Minibinder mutations against a fungal ASCH domain protein

The target is an ASCH domain-containing protein from the leotiomyceta fungi, and the sequence shown may be one domain of it. Its binding site combines strand residues with nearby helices and loops, presenting several tyrosines among charged side chains.

Target sequence: MILAMNDPYMQQIIDGSKTYEFRKYNMVGIERIWFYRTAPHSGITHICPVSPAATRNPGDDPLPEDGLGNKDYNDKHPDYDGYDYAYRINAVYEINTEGGKGITWPMMRDEHGMKTAPRGRVTVPQSMLTQYRLEKQRKVL

Starting binder, 63 residues: QPPTLADLERMLREAEFREEYYRRLQREAAAAGQDGLGYYYQAEYEDQHALHLKVRIRLLKEQ

Folding the sequences together gives this model.
């Protein structure tokens, strides 16, 4: 799954201070998020393996409180109303490209047939899955 | 230059405005029998952006 991520929140993922991604919907069966880092980067820069969504129903365990927003999510802070699905970010891989800029928007458009820059939930094109194997990327966290 | 608190609050208002704008376009598309999925995803993006800004504003005010 491709998801857009603004800075500084993408940098917080890279630094390890943001350990969960919060969503109002369950992305059933996803194993990895390909983060499209918004302008000025304008490209997919990182792939992150994730766990299946944690939830906050009665009897569910709270998230570890050591990540940004985790305590507020556990406490049902109003800012997190409806954000019931928490995906643990298990690792951070930086995409290796010759220019060092990840899979840029022009590459996504011209080499992988994408019509618009990702803003919503986007399935990773098969050509990208084939070309950018996780084991070939640099593990940064 | 890092954004000031005033910058973040402005960005939050802009994100909330864009979310409502796209939800309106989604409703108008539905009323016209048209596909509104792109507008739905744009509104999701803005809602997520607003969450991040709210958290950042709170953390800044606590410092």
């Amino acid at each position: 799954m491709i998801l857009a991520m603004n800075d500084p929140y993408m940098q917080q993922i890279i630094d390890g201070s943001k350990t969960y991604e919060f969503r109002k919907y369950n992305m059933v069966g996803i194993e990895r998020i390909w983060f499209y880092r918004t302008a000025p980067h304008s490209g997919i820069t990182h792939i992150c393996p994730v766990s299946p969504a944690a939830t906050r129903n009665p009897g569910d365990d709270p998230l570890p409180e050591d990540g940004l927003g985790n305590k507020d999510y556990n406490d049902k802070h109003p800012d997190y109303d409806g954000y019931d699905y928490a995906y643990r970010i298990n690792a951070v891989y930086e995409i290796n490209t010759e220019g060092g800029k990840g899979i840029t928007w022009p590459m996504m458009r011209d080499e992988h047939g994408m019509k618009t820059a990702p803003r919503g939930r986007v399935t990773v094109p098969q050509s990208m899955l084939t070309q950018y194997r996780l084991e070939k990327q640099r593990k940064v966290l | 230059q890092p954004p000031t608190l005033a910058d973040l609050e402005r960005m939050l208002r802009e994100a909330e405005f864009r979310e409502e704008y796209y939800r309106r376009l989604q409703r108008e598309a539905a009323a016209a029998g048209q596909d509104g999925l792109g507008y739905y995803y744009q509104a999701e993006y803005e809602d997520q952006h607003a969450l991040h800004l709210k958290v950042r504003i709170r953390l800044l005010k606590e410092q």

The binder engages the site through its second helix. At one end, binder Tyr41, Gln42, Glu44 and Tyr45 meet the target loop from Arg119 to Arg121. In the middle, binder Asp47, Gln48 and Leu51 face target Glu21 to Lys24 and Tyr83. Farther along, binder His52 and Arg56 lie against target Tyr9, and binder Arg58 pairs with target Asp72 and Asp79.

All structures and outcomes here come from computation, not from an assay. Each candidate is built from and compared with the current lead, initially the starting binder.

The Gln42Arg mutation is predicted to hurt binding. Binder Gln42 rests against target Arg119, so an arginine could introduce charge repulsion. The candidate cannot be placed reliably on the target, which leaves that explanation tentative, and the lead is unchanged.

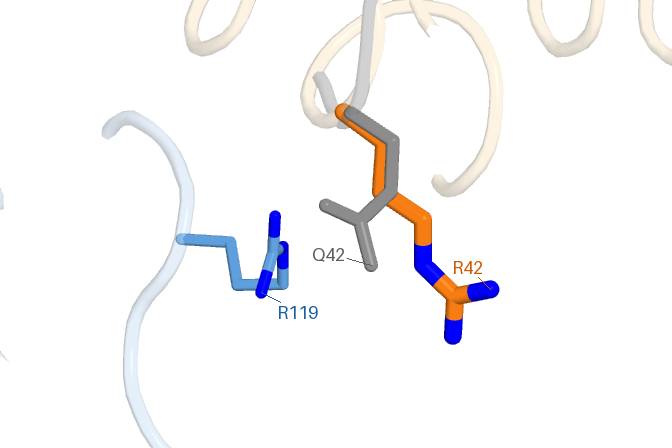
Gln42Arg beside target Arg119, with the old side chain in gray, the new one in orange and target residues in blue. Each close-up shows one of several predicted models, with close polar atoms joined by dashes; the text follows the consensus of the predictions, so the two can differ.

Predicted affinity decreases following Glu44Asp, Tyr45Phe and Leu51Ile. In the lead, Glu44 forms a salt bridge with target Arg121, Tyr45 hydrogen bonds to target Asn6 and Arg119, and Leu51 lies against target Asp79, Tyr80 and Tyr83. These conservative mutations shorten an acid, remove a hydroxyl and move a branch point. No dependable complex emerges, and their effects cannot be separated.

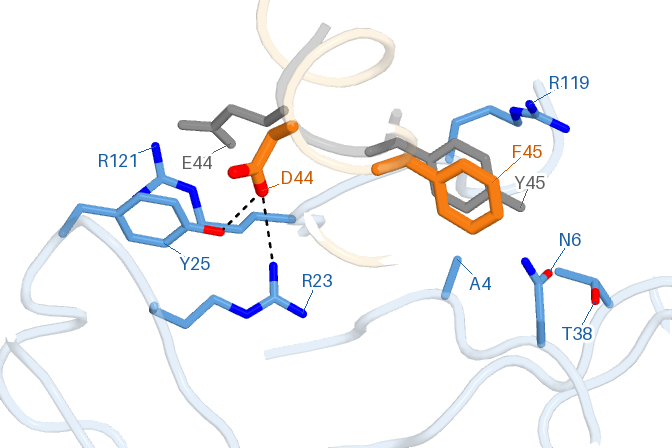
Tyr45Phe and Glu44Asp, with target residues including Asn6, Tyr25, Arg119 and Arg121.

Together, His49Glu, Leu53Ile and Arg56Gln render the design a stronger predicted binder. Glu49 hydrogen bonds to target Asn6, which the histidine only grazed. Gln56 keeps the arginine's contact with target Tyr9 and exchanges the one with Pro8 for a hydrogen bond to target Gln12, while position 53 stays peripheral. Binder Leu59 also gains contact with target Leu68 as binder Val55 leaves target Tyr80. The new hydrogen bonds plausibly contribute, though no mutation is isolated. This candidate becomes the current lead.

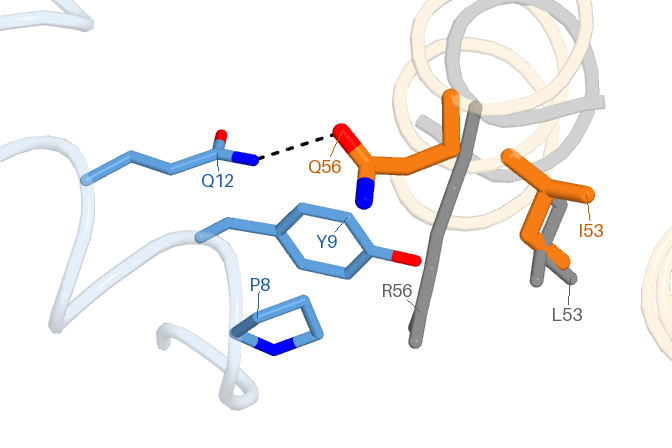
Arg56Gln and Leu53Ile near target Pro8, Tyr9 and Gln12.

The binder bearing Arg58Tyr is expected to stick to the target far worse than the current lead. Arg58 forms salt bridges with target Asp72 and Asp79, which a neutral ring cannot replace. The candidate has no reliable placement, but losing the positive charge at this acidic patch is a likely cause.

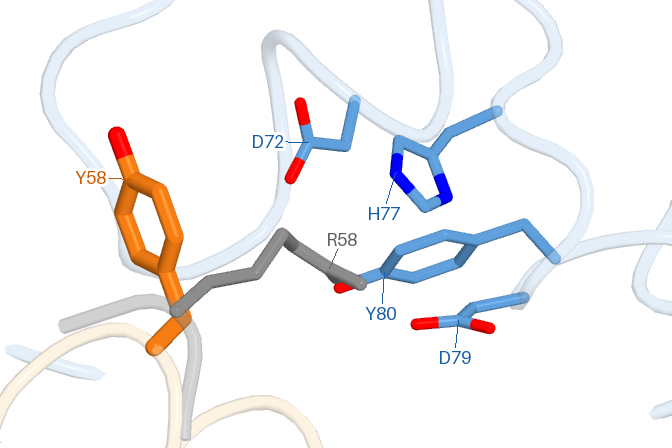
Arg58Tyr among target Asp72, His77, Asp79 and Tyr80.

The computed binding outcome for Glu44Ser with Ile53Val is a loss. Binder Glu44 hydrogen bonds to target Tyr25 and pairs with target Arg121, whereas Ile53 only brushes target Tyr9. Serine lacks glutamate's reach and charge, but with two mutations and an uncertain complex, neither can take the blame alone.

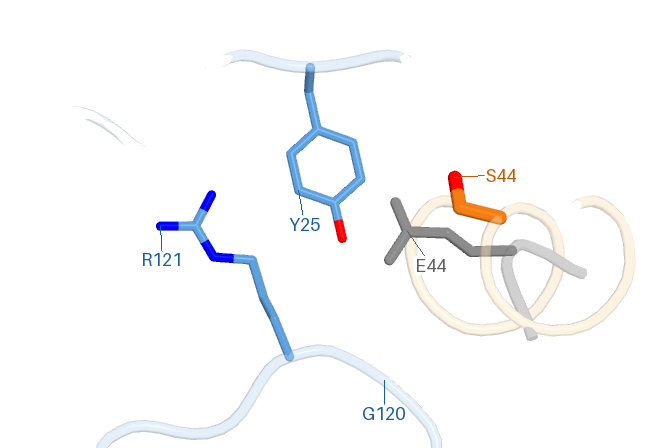
Glu44Ser beside target Tyr25, Gly120 and Arg121.

The candidate with Gln48Tyr and Gln56His shows essentially no change in predicted affinity. Tyr48 retains the hydrogen bond to target Glu21, loses the one to the backbone of target Phe22, and adds packing that reaches target Met5. His56 hydrogen bonds to target Tyr9 instead of Gln12. There appears to be room for a ring at 48, but neither mutation is kept.

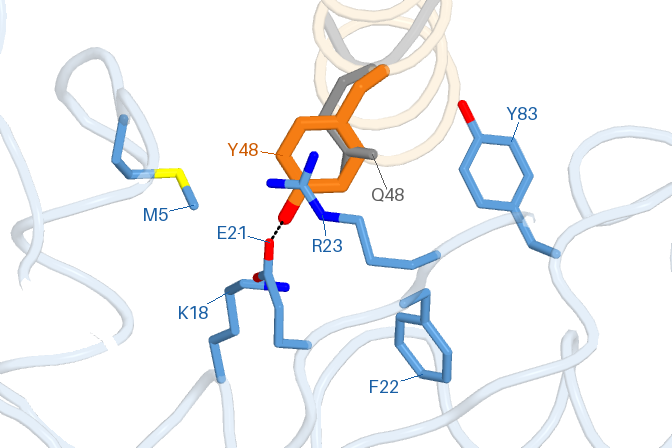
Gln48Tyr, with target residues including Met5, Glu21, Phe22, Arg23 and Tyr83.

The His52Tyr mutation is neutral for modelled binding. Both rings sit against target Met5 and Tyr9, and the tyrosine adds a hydrogen bond to target Glu21. Losses elsewhere, including the hydrogen bond from binder Tyr45 to target Arg119, may offset it. The lead keeps histidine.

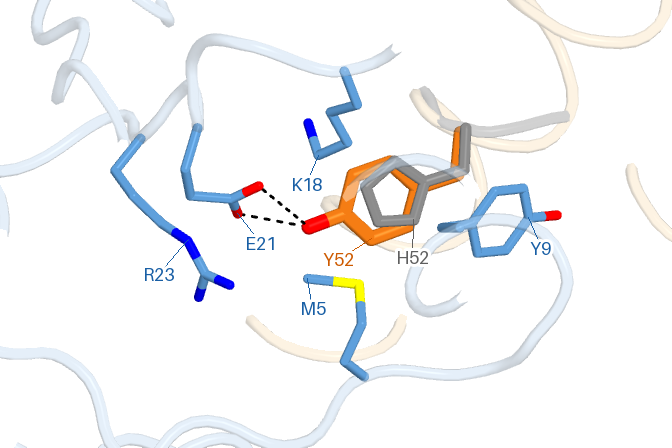
His52Tyr, with target residues including Met5, Tyr9 and Glu21.

Predicted affinity is maintained following Tyr40Lys and Leu59Glu. Tyr40 hardly reaches target Arg121, and the lysine puts a like charge near it. Glu59 touches target Leu68 as the leucine did, while binder Gln56 moves its hydrogen bond from target Gln12 to Tyr9. These edge positions seem to tolerate charge, though the mutations are not carried forward.

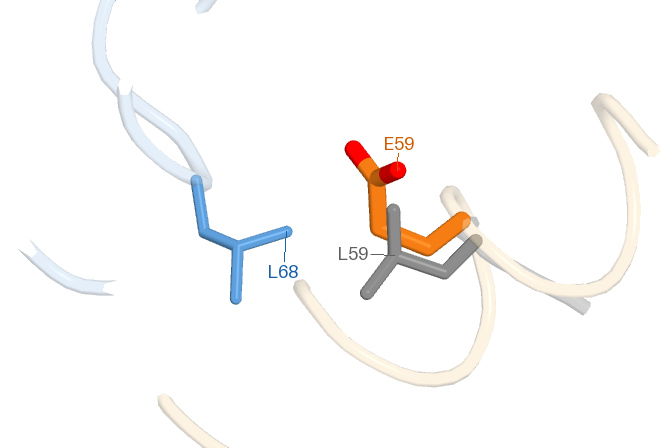
Leu59Glu next to target Leu68.

Glu44Asp with Leu51Ser renders the binder far less potent in the prediction, with no trustworthy arrangement on the target. Aspartate shortens the side chain that reaches target Tyr25 and Arg121. Serine removes most of the nonpolar surface that Leu51 lays against target Tyr80 and Tyr83. The earlier candidate containing Glu44Asp had isoleucine at 51 and suffered less, hinting that hydrophobic bulk matters there, although other residues differ too.

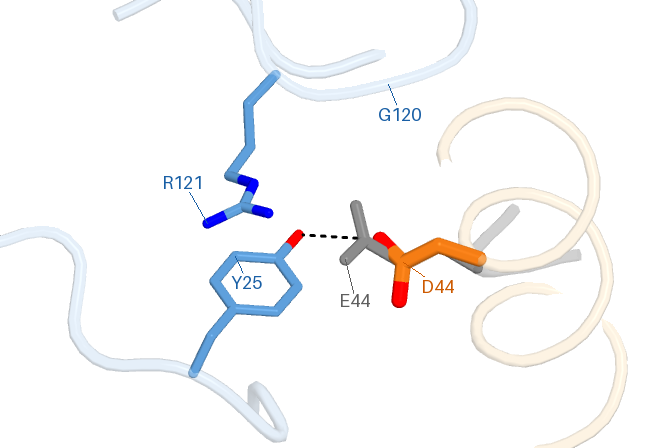
Glu44Asp beside target Tyr25, Gly120 and Arg121.

The binder bearing Tyr41Leu, Glu44Ala and Leu59Tyr is predicted to stick about as well as the current lead. Positions 41 and 44 give up their steady contacts with target Tyr25, Gly120 and Arg121, while Tyr59 still meets target Leu68. Binder Tyr45 loses its hydrogen bonds, but new ones link binder Gln42 to target Arg119 and binder His52 to target Glu21, perhaps compensating. The Glu44 salt bridge is therefore dispensable in this combination, which cautions against blaming earlier losses on it alone. The lead stays.

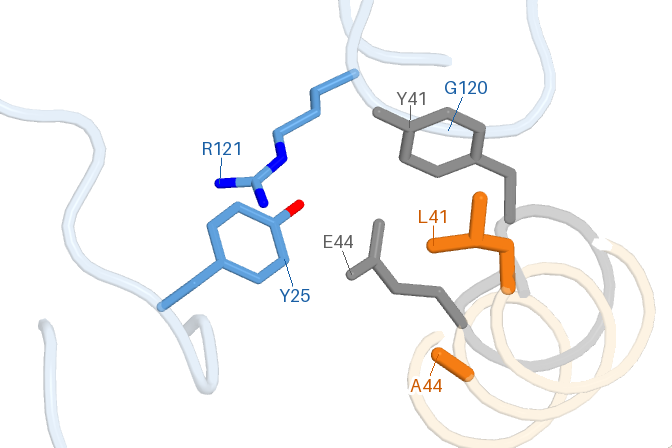
Glu44Ala and Tyr41Leu near target Tyr25, Gly120 and Arg121.

The computed binding outcome for Leu59Asn is a wash. Asparagine preserves the contact with target Leu68, while binder Arg58 trades its salt bridge to target Asp79 for a hydrogen bond to target His77. Position 59 does not appear to need a hydrophobic side chain, and the lead retains leucine.

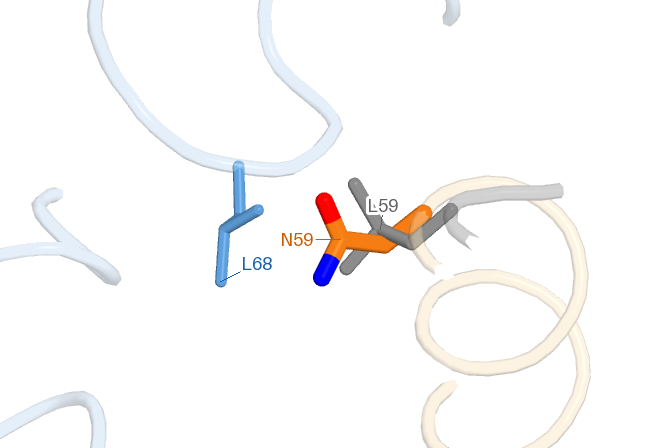
Leu59Asn next to target Leu68.

The Leu25Met candidate shows no appreciable change in predicted affinity and is set aside. This binder position lies in the first helix, where neither side chain makes lasting contact with the target, so little effect is expected from exchanging similar nonpolar residues.

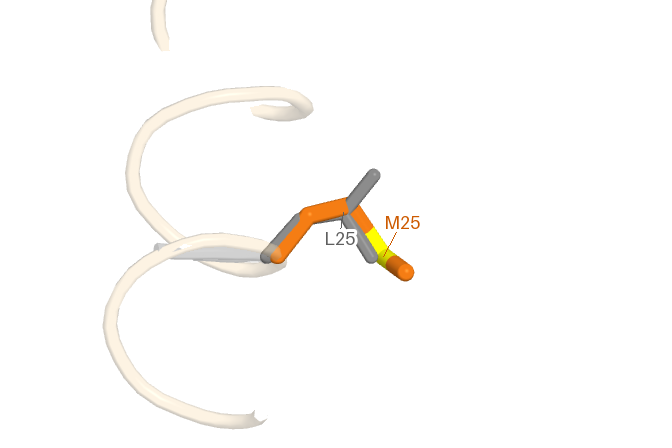
Leu25Met in the binder, with no target residue close enough to be drawn.

The combination of Glu44Val, Arg58Tyr and Leu59Ile is predicted to hurt binding severely. It removes the charges that pair with target Arg121, Asp72 and Asp79 and reshapes the side chain beside target Leu68. The new contacts cannot be established. Arg58Tyr produces a large loss by itself, so it may be enough to explain this one.

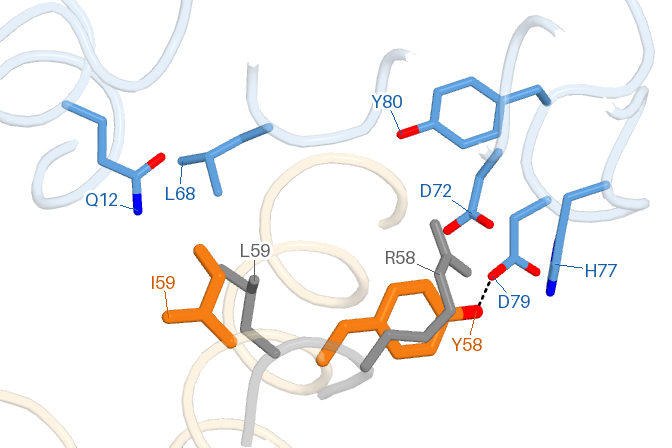
Arg58Tyr and Leu59Ile, with target residues including Leu68, Asp72, His77 and Asp79.

Modelled affinity decreases sharply following Tyr45His, Asp47Leu and Leu59Glu. In the lead, Asp47 forms a salt bridge with target Lys24 and a side-chain hydrogen bond with target Tyr83, neither of which leucine can make. Histidine offers a smaller ring than Tyr45 to target Ala4 and Arg119. No convincing complex results. Since Leu59Glu was tolerated earlier, suspicion falls on 45, 47 or both.

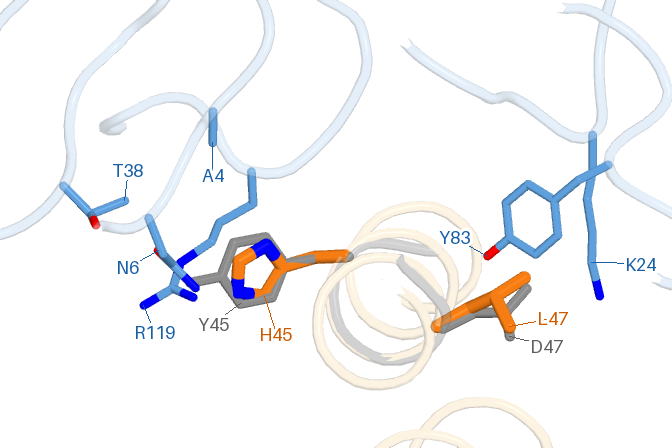
Tyr45His and Asp47Leu laid onto the earlier design's pose, with target residues including Asn6, Lys24, Tyr83 and Arg119.

Tyr45Trp leaves the binder neither more nor less potent in the prediction. Tryptophan lies against target Ala4, Asn6 and Arg119 without the tyrosine's hydrogen bonds. This suggests that a broad aromatic surface can suffice here. The lead keeps tyrosine.

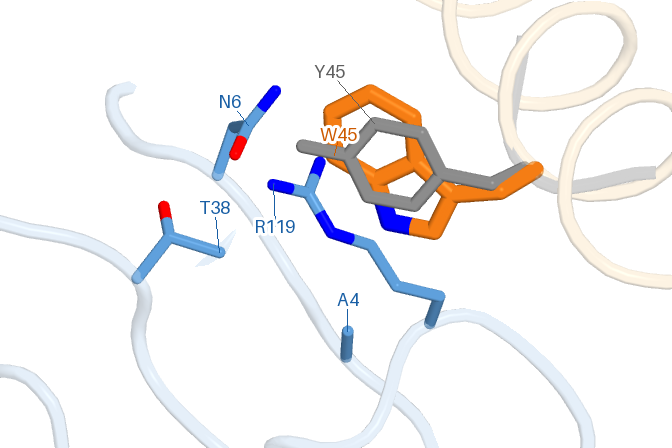
Tyr45Trp among target Ala4, Asn6, Thr38 and Arg119.

The binder bearing Gln48Ala is predicted to stick far better than the current lead, and replaces it. Alanine gives up hydrogen bonds to target Glu21 and the Phe22 backbone, but still touches target Arg23 and keeps its backbone bond to target Tyr83. Binder His52 now hydrogen bonds to target Glu21, and binder Glu49 to target Tyr9. Crowding alone is an unlikely explanation, because tyrosine was tolerated at 48. Both glutamine and tyrosine engage target Glu21, so alanine may free that partner for binder His52, while also favoring the helix.

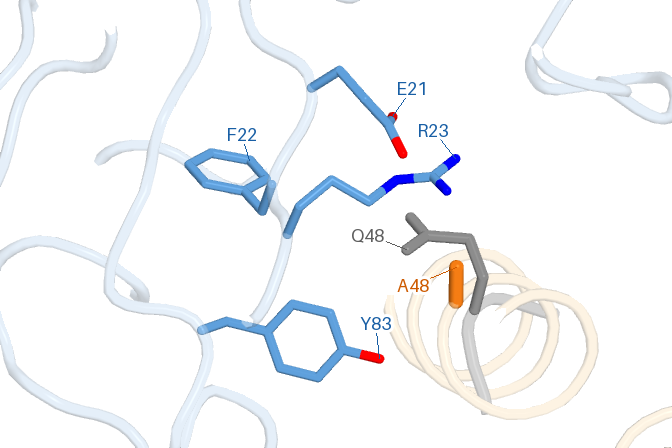
Gln48Ala facing target Glu21, Phe22, Arg23 and Tyr83.

The candidate with Gln42Arg and Glu49Tyr shows a loss in predicted affinity. Arg42 rests against target Arg119, as the glutamine did. Tyr49 touches target Asn6 and Tyr9 but lacks the glutamate's hydrogen bonds to them, and binder Gln56 loses its bond to target Gln12. The lost polar contacts, the neighboring positive charges, or both could be responsible.

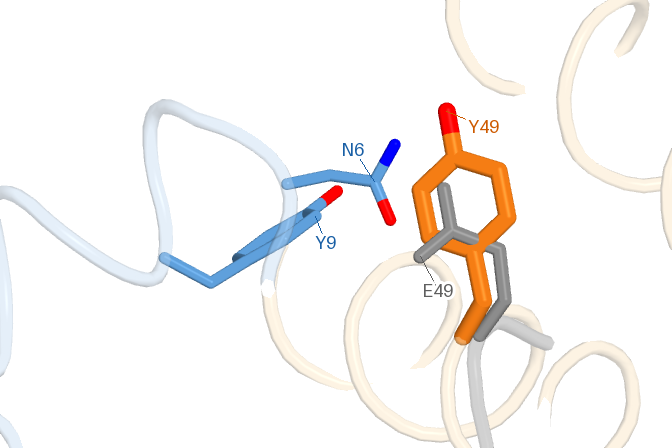
Glu49Tyr beside target Asn6 and Tyr9.

Pairing Gln42Arg with Asp47Glu is predicted to help binding, and both mutations are carried forward. Arg42 now leaves target Arg119 and only skims Gly120, which may avoid repulsion. Glu47 lies along target Lys24 and Tyr83, keeping the backbone hydrogen bond but not the aspartate's salt bridge or side-chain hydrogen bond. Binder Leu51 gains contact with target Phe22, and binder Tyr41 and Tyr45 regain links to target Gly120 and Asn6, while binder Ala48 loses its bond to target Tyr83. The earlier losses with Gln42Arg make Asp47Glu the likelier contributor, but it is never tested alone.

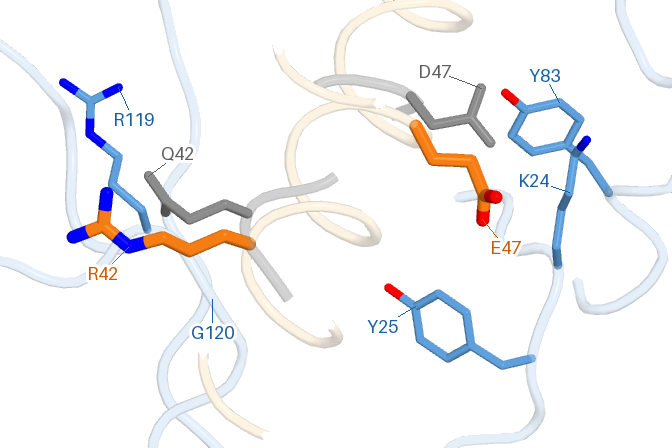
Asp47Glu and Gln42Arg, with target residues including Lys24, Tyr83, Arg119 and Gly120.

This candidate is the best design overall, with a confidently modelled interface and far better predicted binding than the start. It carries Gln42Arg, Asp47Glu, Gln48Ala, His49Glu, Leu53Ile and Arg56Gln.

Final binder: QPPTLADLERMLREAEFREEYYRRLQREAAAAGQDGLGYYYRAEYEEAEALHIKVQIRLLKEQ

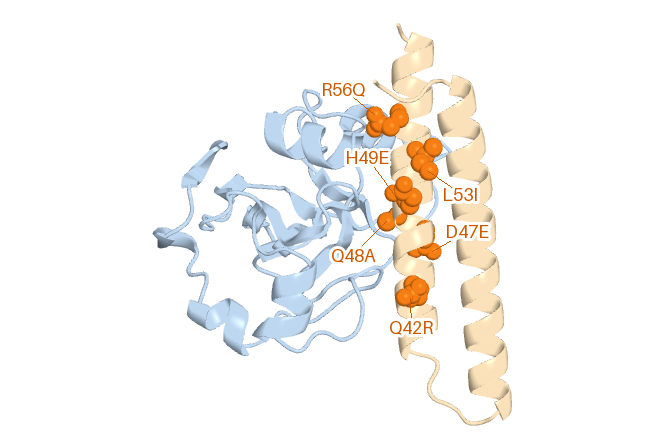
The whole final complex, with the target in pale blue, the binder in pale orange and side chains that differ from the start as orange spheres.

For this target, the predictions favor a helix with alanine at binder position 48, against target Arg23, and arginine at 58, at the acidic patch around target Asp72. Single mutations support both choices. Combined mutations suggest leucine at 51 against the target's aromatic rings, an acidic residue at 47 (glutamate in the best design) beside target Lys24 and Tyr83, glutamate at 49 to hydrogen bond with target Asn6 and Tyr9, and glutamine at 56 near target Gln12. Rings suit binder positions 45 and 52, with tyrosine or tryptophan at the former and histidine or tyrosine at the latter. Binder position 59 accepts varied chemistry, and 25, 40 and 41 tolerate the replacements tried.

The predictions argue most clearly against tyrosine at binder position 58 and, less directly, against serine at 51, tyrosine at 49, and histidine at 45 combined with leucine at 47. Glutamate is the safer choice at 44, although its salt bridge is not always needed, and arginine at 42 is part of a gain only alongside Glu47 and Ala48. Extra hydrogen bonds are no guarantee of better predicted binding: at the center of this site, the favored side chain at 48 makes none.